User: The target is dihydrolipoamide dehydrogenase from Bacteroidota.

Target sequence: MKKLFSILFMTTFLFAACEGDQGPQGPPGPPGEDGFDGIDGLGYTYEQTFNFDYFADTNTYSYFINIPDEVATVNPQADAVLVYRLEVVEDNDGNDVDTWSLIPQNFFLDEGTIQYVYNHTAGDVEVLIDGNFDLSNLDSFFVENQTFRIVVLPSDTFAEDTGINVSSYNAVMNALDLKESDVKKVEAIK

Starting nanobody: QVQLQESGGGLVQAGGSLRLSCAASGTTFRIIWMGWYRQAPGKERELVAGINSGGYTLYADSVKSRFTISRDNAKNTVYLQMNSLKPEDTAVYYCAAALFLDHGRRYWGQGTQVTVSS

A model of the two together, with the target as the first chain:
Amino acid sequence: MKKLFSILFMTTFLFAACEGDQGPQGPPGPPGEDGFDGIDGLGYTYEQTFNFDYFADTNTYSYFINIPDEVATVNPQADAVLVYRLEVVEDNDGNDVDTWSLIPQNFFLDEGTIQYVYNHTAGDVEVLIDGNFDLSNLDSFFVENQTFRIVVLPSDTFAEDTGINVSSYNAVMNALDLKESDVKKVEAIK
Amino acid sequence: QVQLQESGGGLVQAGGSLRLSCAASGTTFRIIWMGWYRQAPGKERELVAGINSGGYTLYADSVKSRFTISRDNAKNTVYLQMNSLKPEDTAVYYCAAALFLDHGRRYWGQGTQVTVSS
């Protein structure tokens, strides 16, 4: 891993609080293509910031995120649960911009490869880091103050094959007619 | 509900080789870690080798350079190649797994006997 690359990435993370109103991408497509009309349950988004816990016997980092009771009940056999990791980058004008990367997310470091992955039940999401080297001293950039957003896509949306680009957080939020103000922020239990 | 099925144990002369296999079934959750433990009569169960889904391997000092653990994630199967076997390797070998969403639990196979005669 290049230390300069990691240091720069970590310093830009500190400016995430300057993120302003995320402009809406407007409703999807023309009338008749809005697959969200009449959907049982709404798409929901929530956010949590936490520190990962290290598990030496498996050589992994992990954290459980409880799905809040206010969020729609997840049907793990039918609903899609999407998880996005916050990265703060500097734009051409020197302003910090939040970016949301779909998990799984890989990093190729000098020591080897790590991957962020997730799985879920009806009530929990687990985010996990594994890798092909000893992770016990993994740089804190990857494991402390990590912010994730979880988006629940109702099964009707997924089954209709609406053409949503799930790798784009903004496209998903727009397709669900959700704004930044709809994101429920959940405090970590520490 | 997770089931682990070991195979490949048996009787072998000192200096010989065996390959153990363990297939996991009965779960849709990602198996984040698989490994082998062994227990000789009158002794505590000990870790022999482990491998996580990212490919990191860990070996007990007593088996380093002689045993190799490997894993086929598509088949949820772990292998233990045991070379240069010694009488002190005689034990029941147990496959173990840890799953996503259930880190605190270890799932165990029924065990397979490995006997190394001098």
């Amino acid at each position: 891993m290049k230390k300069l690359f990691s240091i720069l990435f970590m310093t830009t993370f500190l400016f995430a609080a300057c993120e302003g109103d995320q402009g809406p991408q407007g409703p999807p497509g023309p009338p008749g293509e809005d697959g969200f009309d009449g959907i049982d349950g709404l798409g929901y988004t929530y956010e949590q910031t936490f520190n990962f816990d290290y598990f030496a016997d498996t050589n992994t980092y992990s954290y459980f995120i409880n799905i809040p009771d206010e969020v729609a009940t997840v049907n793990p056999q039918a609903d899609a649960v999407l998880v996005y990791r916050l990265e703060v980058v500097e734009d051409n004008d020197g302003n910090d911009v939040d970016t949301w990367s779909l998990i799984p997310q890989n990093f190729f470091l000098d020591e080897g490869t790590i991957q962020y992955v997730y799985n879920h039940t009806a009530g929990d999401v687990e985010v996990l880091i594994d890798g092909n080297f000893d992770l016990s001293n993994l740089d804190s950039f990857f494991v402390e103050n990590q912010t994730f957003r979880i988006v629940v896509l109702p099964s009707d949306t997924f089954a209709e094959d609406t053409g949503i680009n799930v790798s784009s957080y903004n496209a998903v939020m727009n397709a669900l007619d959700l704004k930044e103000s709809d994101v429920k922020k959940v405090e970590a239990i520490k | 509900q997770v089931q682990l099925q070991e195979s490949g144990g048996g009787l072998v002369q000192a200096g010989g080789s065996l390959r153990l296999s363990c297939a996991a079934s009965g779960t849709t959750f990602r198996i984040i870690w698989m490994g082998w433990y062994r227990q000789a009569p009158g002794k505590e169960r000990e870790l022999v080798a482990g491998i996580n889904s990212g490919g990191y391997t860990l070996y007990a000092d007593s088996v380093k350079s002689r045993f190799t653990i490997s894993r086929d994630n598509a088949k949820n199967t772990v292998y233990l190649q045991m070379n240069s076997l010694k009488p002190e390797d005689t034990a029941v070998y147990y496959c173990a797994a840890a799953l996503f969403l259930d880190h605190g639990r270890r799932y165990w196979g029924q065990g397979t006997q490995v006997t190394v005669s001098s």

All structures and binding changes discussed here are computed predictions, not experimental observations.

What does H103N/R106L do in the binder's CDR3?

Expert: Binder H103 rests against target F55 and hydrogen-bonds to E126, while binder R106 forms a salt bridge with target D57. The variant ranks far lower than the start, which remains the working design. No reliable pose emerges. Leucine cannot keep the charge pair and asparagine has no ring to pack, but neither mutation can be blamed alone.

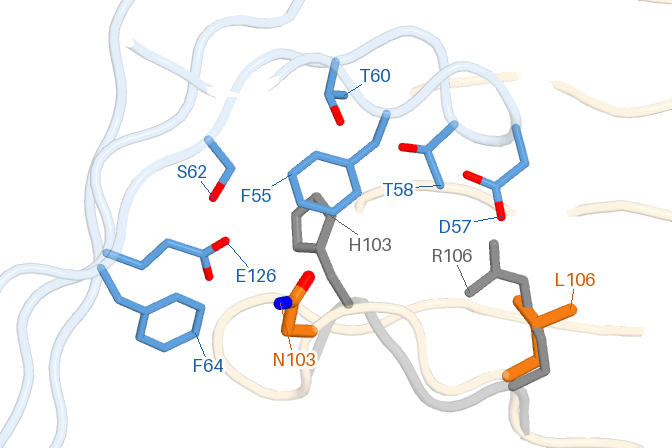
H103N/R106L laid onto the earlier pose, with old side chains gray, new ones orange, and target residues including F55, D57 and E126 blue. Each close-up shows one of several predicted models, with close polar atoms joined by dashes; a bond that most other predictions lack is treated as absent in the text.

User: What about L101R, also in CDR3?

Expert: L101 touches target F64, N119, H120 and E126, and its backbone hydrogen-bonds to E126. The variant outperforms the start in silico and becomes the working design. Arginine keeps the F64 and E126 interactions and adds a salt bridge to target D124, a likely source of the gain. Elsewhere, binder F29 now meets target N119, and binder I32 meets target T58.

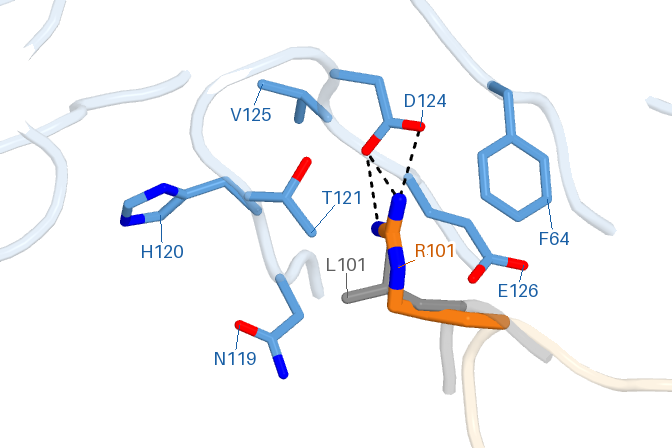
L101R beside target F64, D124 and E126.

User: And G55N in CDR2?

Expert: G55 only grazes target G131 and N132. Asparagine ranks lower, so glycine stays. The contacts remain just as faint and do not explain the drop.

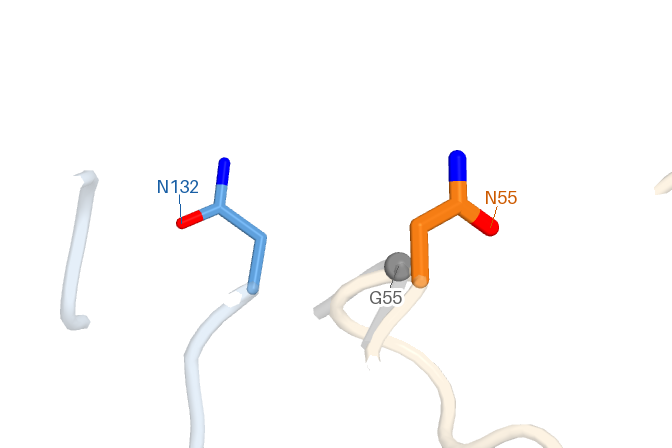
G55N near target N132.

User: How does the neighbouring Y56S fare?

Expert: Y56 lies against target N59 and the loop residues N132, F133 and D134. Serine underperforms by a wide margin in silico and is discarded. The binder cannot be placed reliably, probably because so small a side chain cannot replace the ring's broad surface.

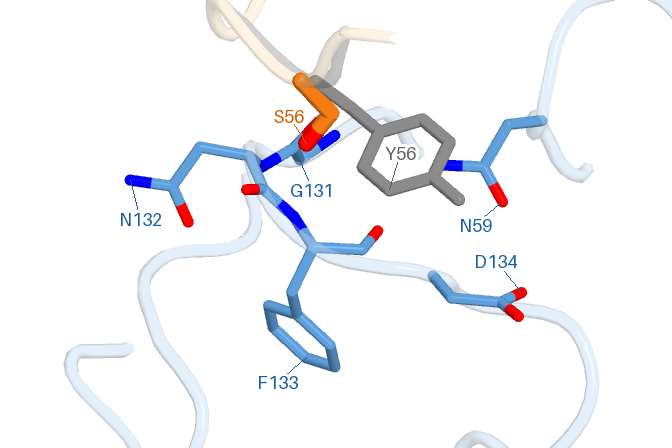
Y56S laid onto the earlier pose, with target N59 and N132 to D134.

User: What if it is Y56G instead?

Expert: This removes the side chain that covers target N59 and the same loop. The variant ranks lower, and tyrosine stays. Again there is no dependable pose. Lost packing is the likely cause, though it does not explain why glycine costs less than serine.

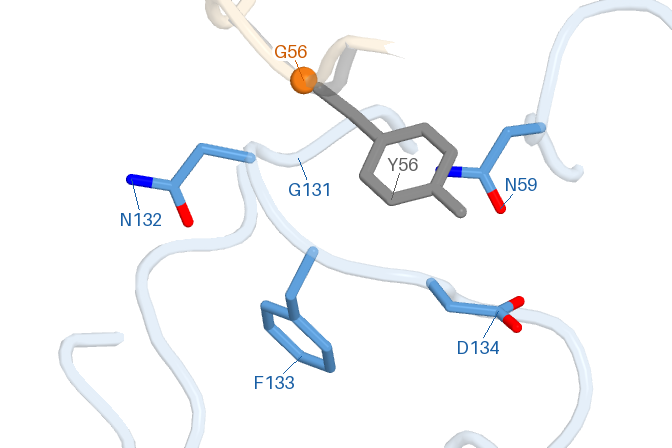
Y56G laid onto the earlier pose, with target N59 and N132 to D134.

User: What happens with F100M in CDR3?

Expert: F100 sits on the target's strands, against V117, Y118, N119, E126 and L128. Methionine ranks higher and joins L101R in the working design. It touches the same residues, while binder H103 loses its packing against target S62. The contacts do not account for the gain, but a flexible hydrophobic chain may fit this surface better than a rigid ring.

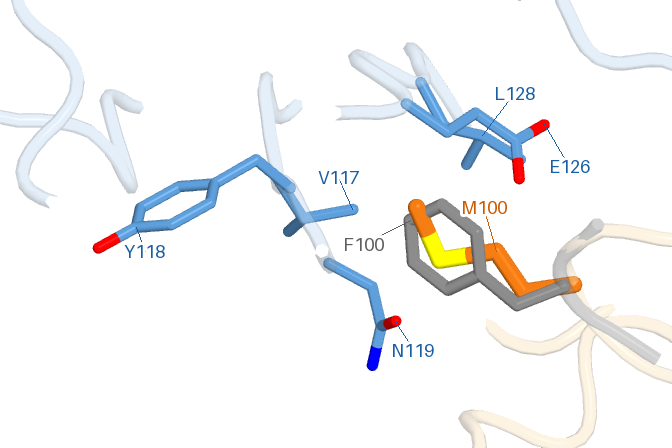
F100M among target V117, Y118, N119, E126 and L128.

User: And G104T, further along that loop?

Expert: G104 has no lasting contact with the target. The variant ranks about level with the working design and is not carried forward. Threonine makes no steady contact either, which probably explains the indifference.

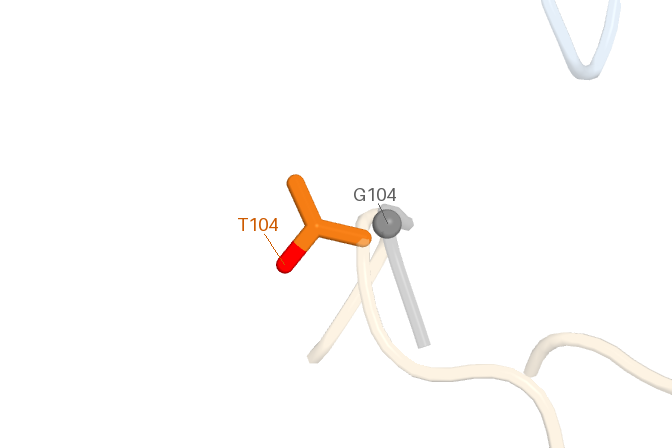
G104T, with no target residue close enough to be drawn.

User: Back in CDR2, what does G54Y do?

Expert: G54 lightly brushes target D130, G131 and N132. In silico, the variant underperforms, so glycine is kept. Tyrosine packs against those residues and reaches target T113 and Q115. Meanwhile, binder N52 gains a hydrogen bond to target D130 but loses those to the backbone of T58 and N59. The added bulk may disturb its neighbours more than the new packing repays.

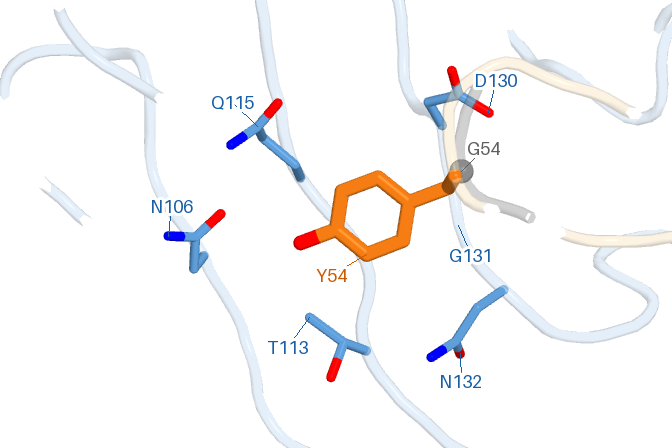
G54Y with the old binder laid onto the new pose, near target T113, Q115 and D130 to N132.

User: How about M100K?

Expert: Binder M100 covers the target patch around V117, Y118 and L128. Lysine ranks far lower, leaving methionine in place. No trustworthy pose is predicted. Although target E126 is nearby, burying a charge against this partly hydrophobic surface is probably costly.

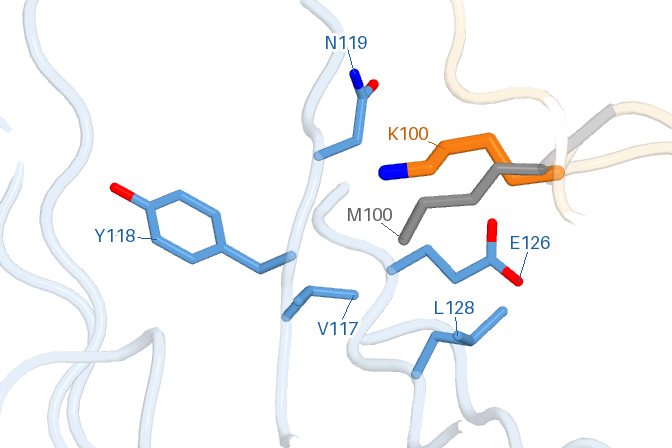
M100K laid onto the earlier pose, with target V117, Y118, E126 and L128.

User: What comes of R30S/G54N?

Expert: R30, in CDR1, leans on target V117 and forms a salt bridge with D130, while binder G54 skims target D130 to N132. The pair underperforms heavily in silico, and neither mutation is kept. The pose is uncertain. Losing the salt bridge is a plausible cause, but this variant cannot separate that from losing the glycine.

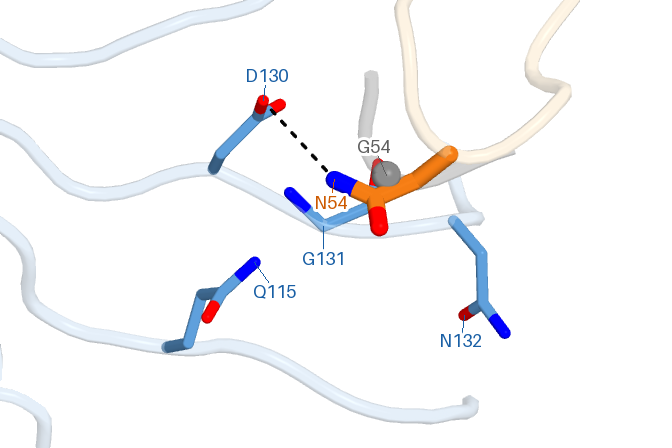
G54N near target Q115, D130, G131 and N132.

User: What does Y56L give?

Expert: The tyrosine spans target N59, N132, F133 and D134. With leucine the design ranks lower, so Y56 remains. Leucine keeps most of that packing but misses D134, and binder N52 loses its hydrogen bond to the target's N59 backbone. Hydrophobic bulk alone seems a poor substitute for a flat ring.

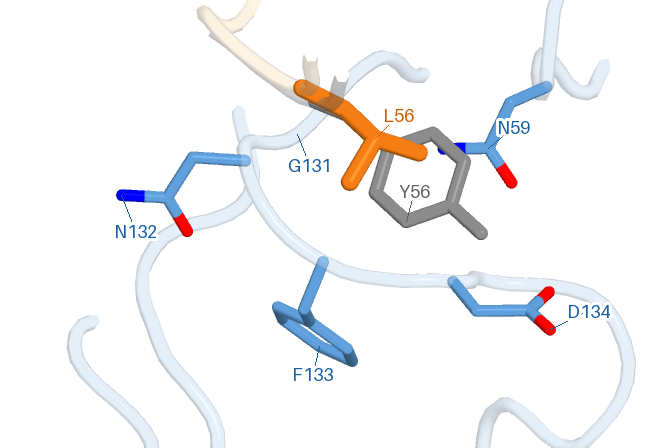
Y56L beside target N59 and N132 to D134.

User: And Y56H?

Expert: The same contacts with target N59 and the N132 to D134 loop are at stake. This variant performs about the same in silico, and the working design keeps tyrosine. Histidine preserves the packing, including D134, and hydrogen-bonds to N59. Together with serine, glycine and leucine, it suggests that the position favors a flat aromatic ring.

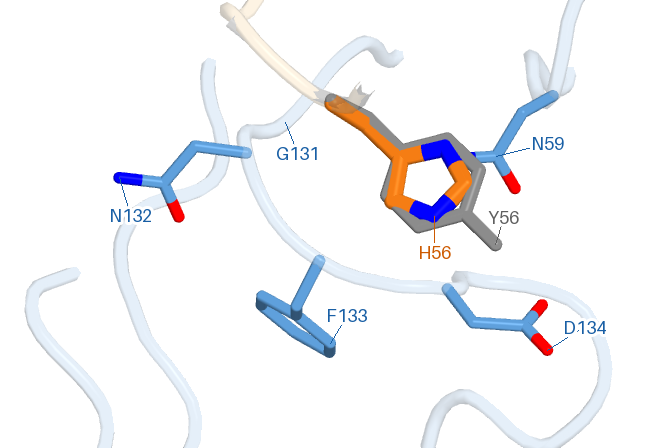
Y56H beside target N59 and N132 to D134.

User: What about A98N in CDR3?

Expert: A98 only just reaches target T58. The ranking is essentially unchanged, so alanine stays. Asparagine packs against T58, but binder N52 loses its hydrogen bond to that residue's backbone, and the two effects may cancel.

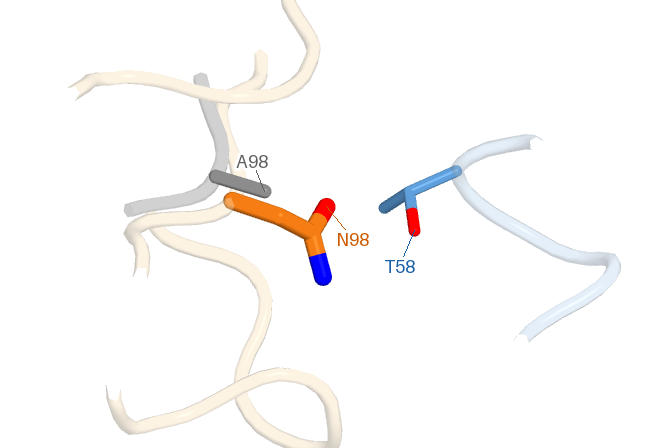
A98N next to target T58.

User: How does S53H/L58N do in CDR2?

Expert: Binder S53 hydrogen-bonds to target D130, whereas binder L58 makes no stable contact. The variant ranks higher, and both mutations enter the working design. H53 only grazes target D130, binder N58 has no steady partner on the target, and binder N52 loses its bond to the target's T58 backbone. These contacts do not explain the gain, and neither mutation can take the credit alone.

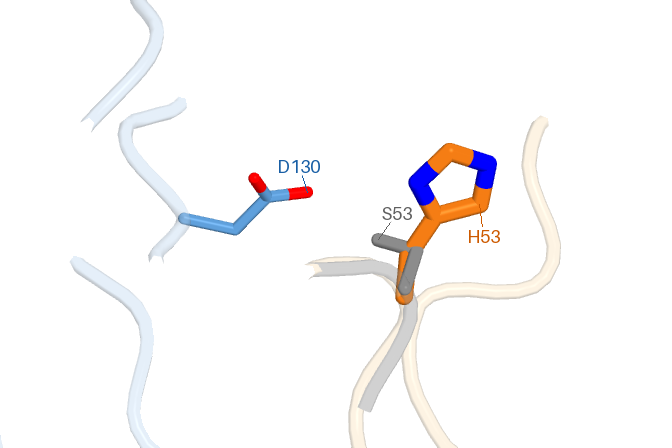
S53H next to target D130.

User: What is the effect of F29T in CDR1?

Expert: F29 rests against target N119. Threonine outperforms it in silico and is carried forward. The new side chain hardly reaches N119, so added contact is not the explanation. Perhaps a small polar residue suits this spot better than a large hydrophobic ring.

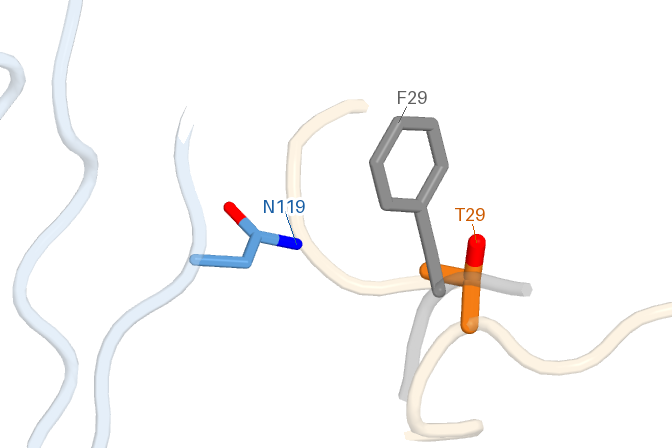
F29T near target N119.

User: And G54N on its own?

Expert: In the current working design, the backbone of G54 hydrogen-bonds to target D130. The variant ranks lower, so glycine stays. Asparagine merely brushes D130 and G131, and the pose shifts. Binder W33 and Y37 gain contacts with target D57, and binder N52 regains its bond to the target's T58 backbone. However, binder R30 loses its hold on target Q115, V117 and D130. As with tyrosine, a side chain here appears to disrupt nearby interactions.

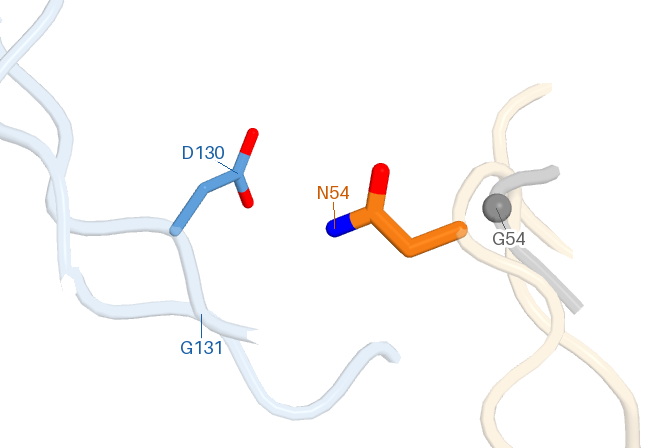
G54N with the old binder laid onto the new pose, near target D130 and G131.

User: Which design is best overall?

Expert: The working design carrying F29T/S53H/L58N/F100M/L101R is best. It ranks far higher than the start, and its interface is predicted with confidence.

Final sequence: QVQLQESGGGLVQAGGSLRLSCAASGTTTRIIWMGWYRQAPGKERELVAGINHGGYTNYADSVKSRFTISRDNAKNTVYLQMNSLKPEDTAVYYCAAALMRDHGRRYWGQGTQVTVSS

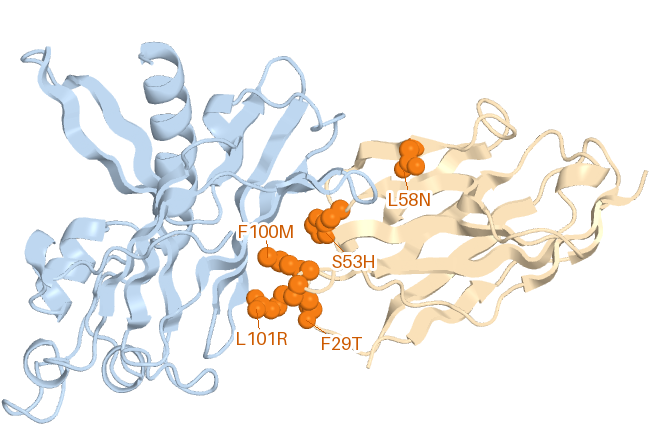
The whole final complex, with the target pale blue, the binder pale orange, and side chains that differ from the start as orange spheres.

User: What does this target want from a binder?

Expert: The predictions favor hydrophobic packing on the target's strands, accompanied by positive charges that meet its aspartates. Binder M100 covers the patch around target V117 and L128, while binder R30, R101 and R106 pair with target D130, D124 and D57, respectively. Binder H103 adds packing against target F55 and hydrogen bonds to S62 and E126, and binder I32 and W33 rest against target T58.

In CDR2, they favor an aromatic ring at position 56, tyrosine or histidine, against the target's N132 to D134 loop. Binder N52 supplies hydrogen bonds to target D130 and the backbone of N59 and G131. Glycine is preferred over the replacements tried at binder positions 54 and 55, and in CDR1 threonine is preferred over phenylalanine at 29.

The predictions argue against lysine at binder position 100, small or aliphatic residues at 56, and the paired mutations that remove R30 or R106. Extra contact is not enough in itself, especially when it comes at the expense of existing hydrogen bonds.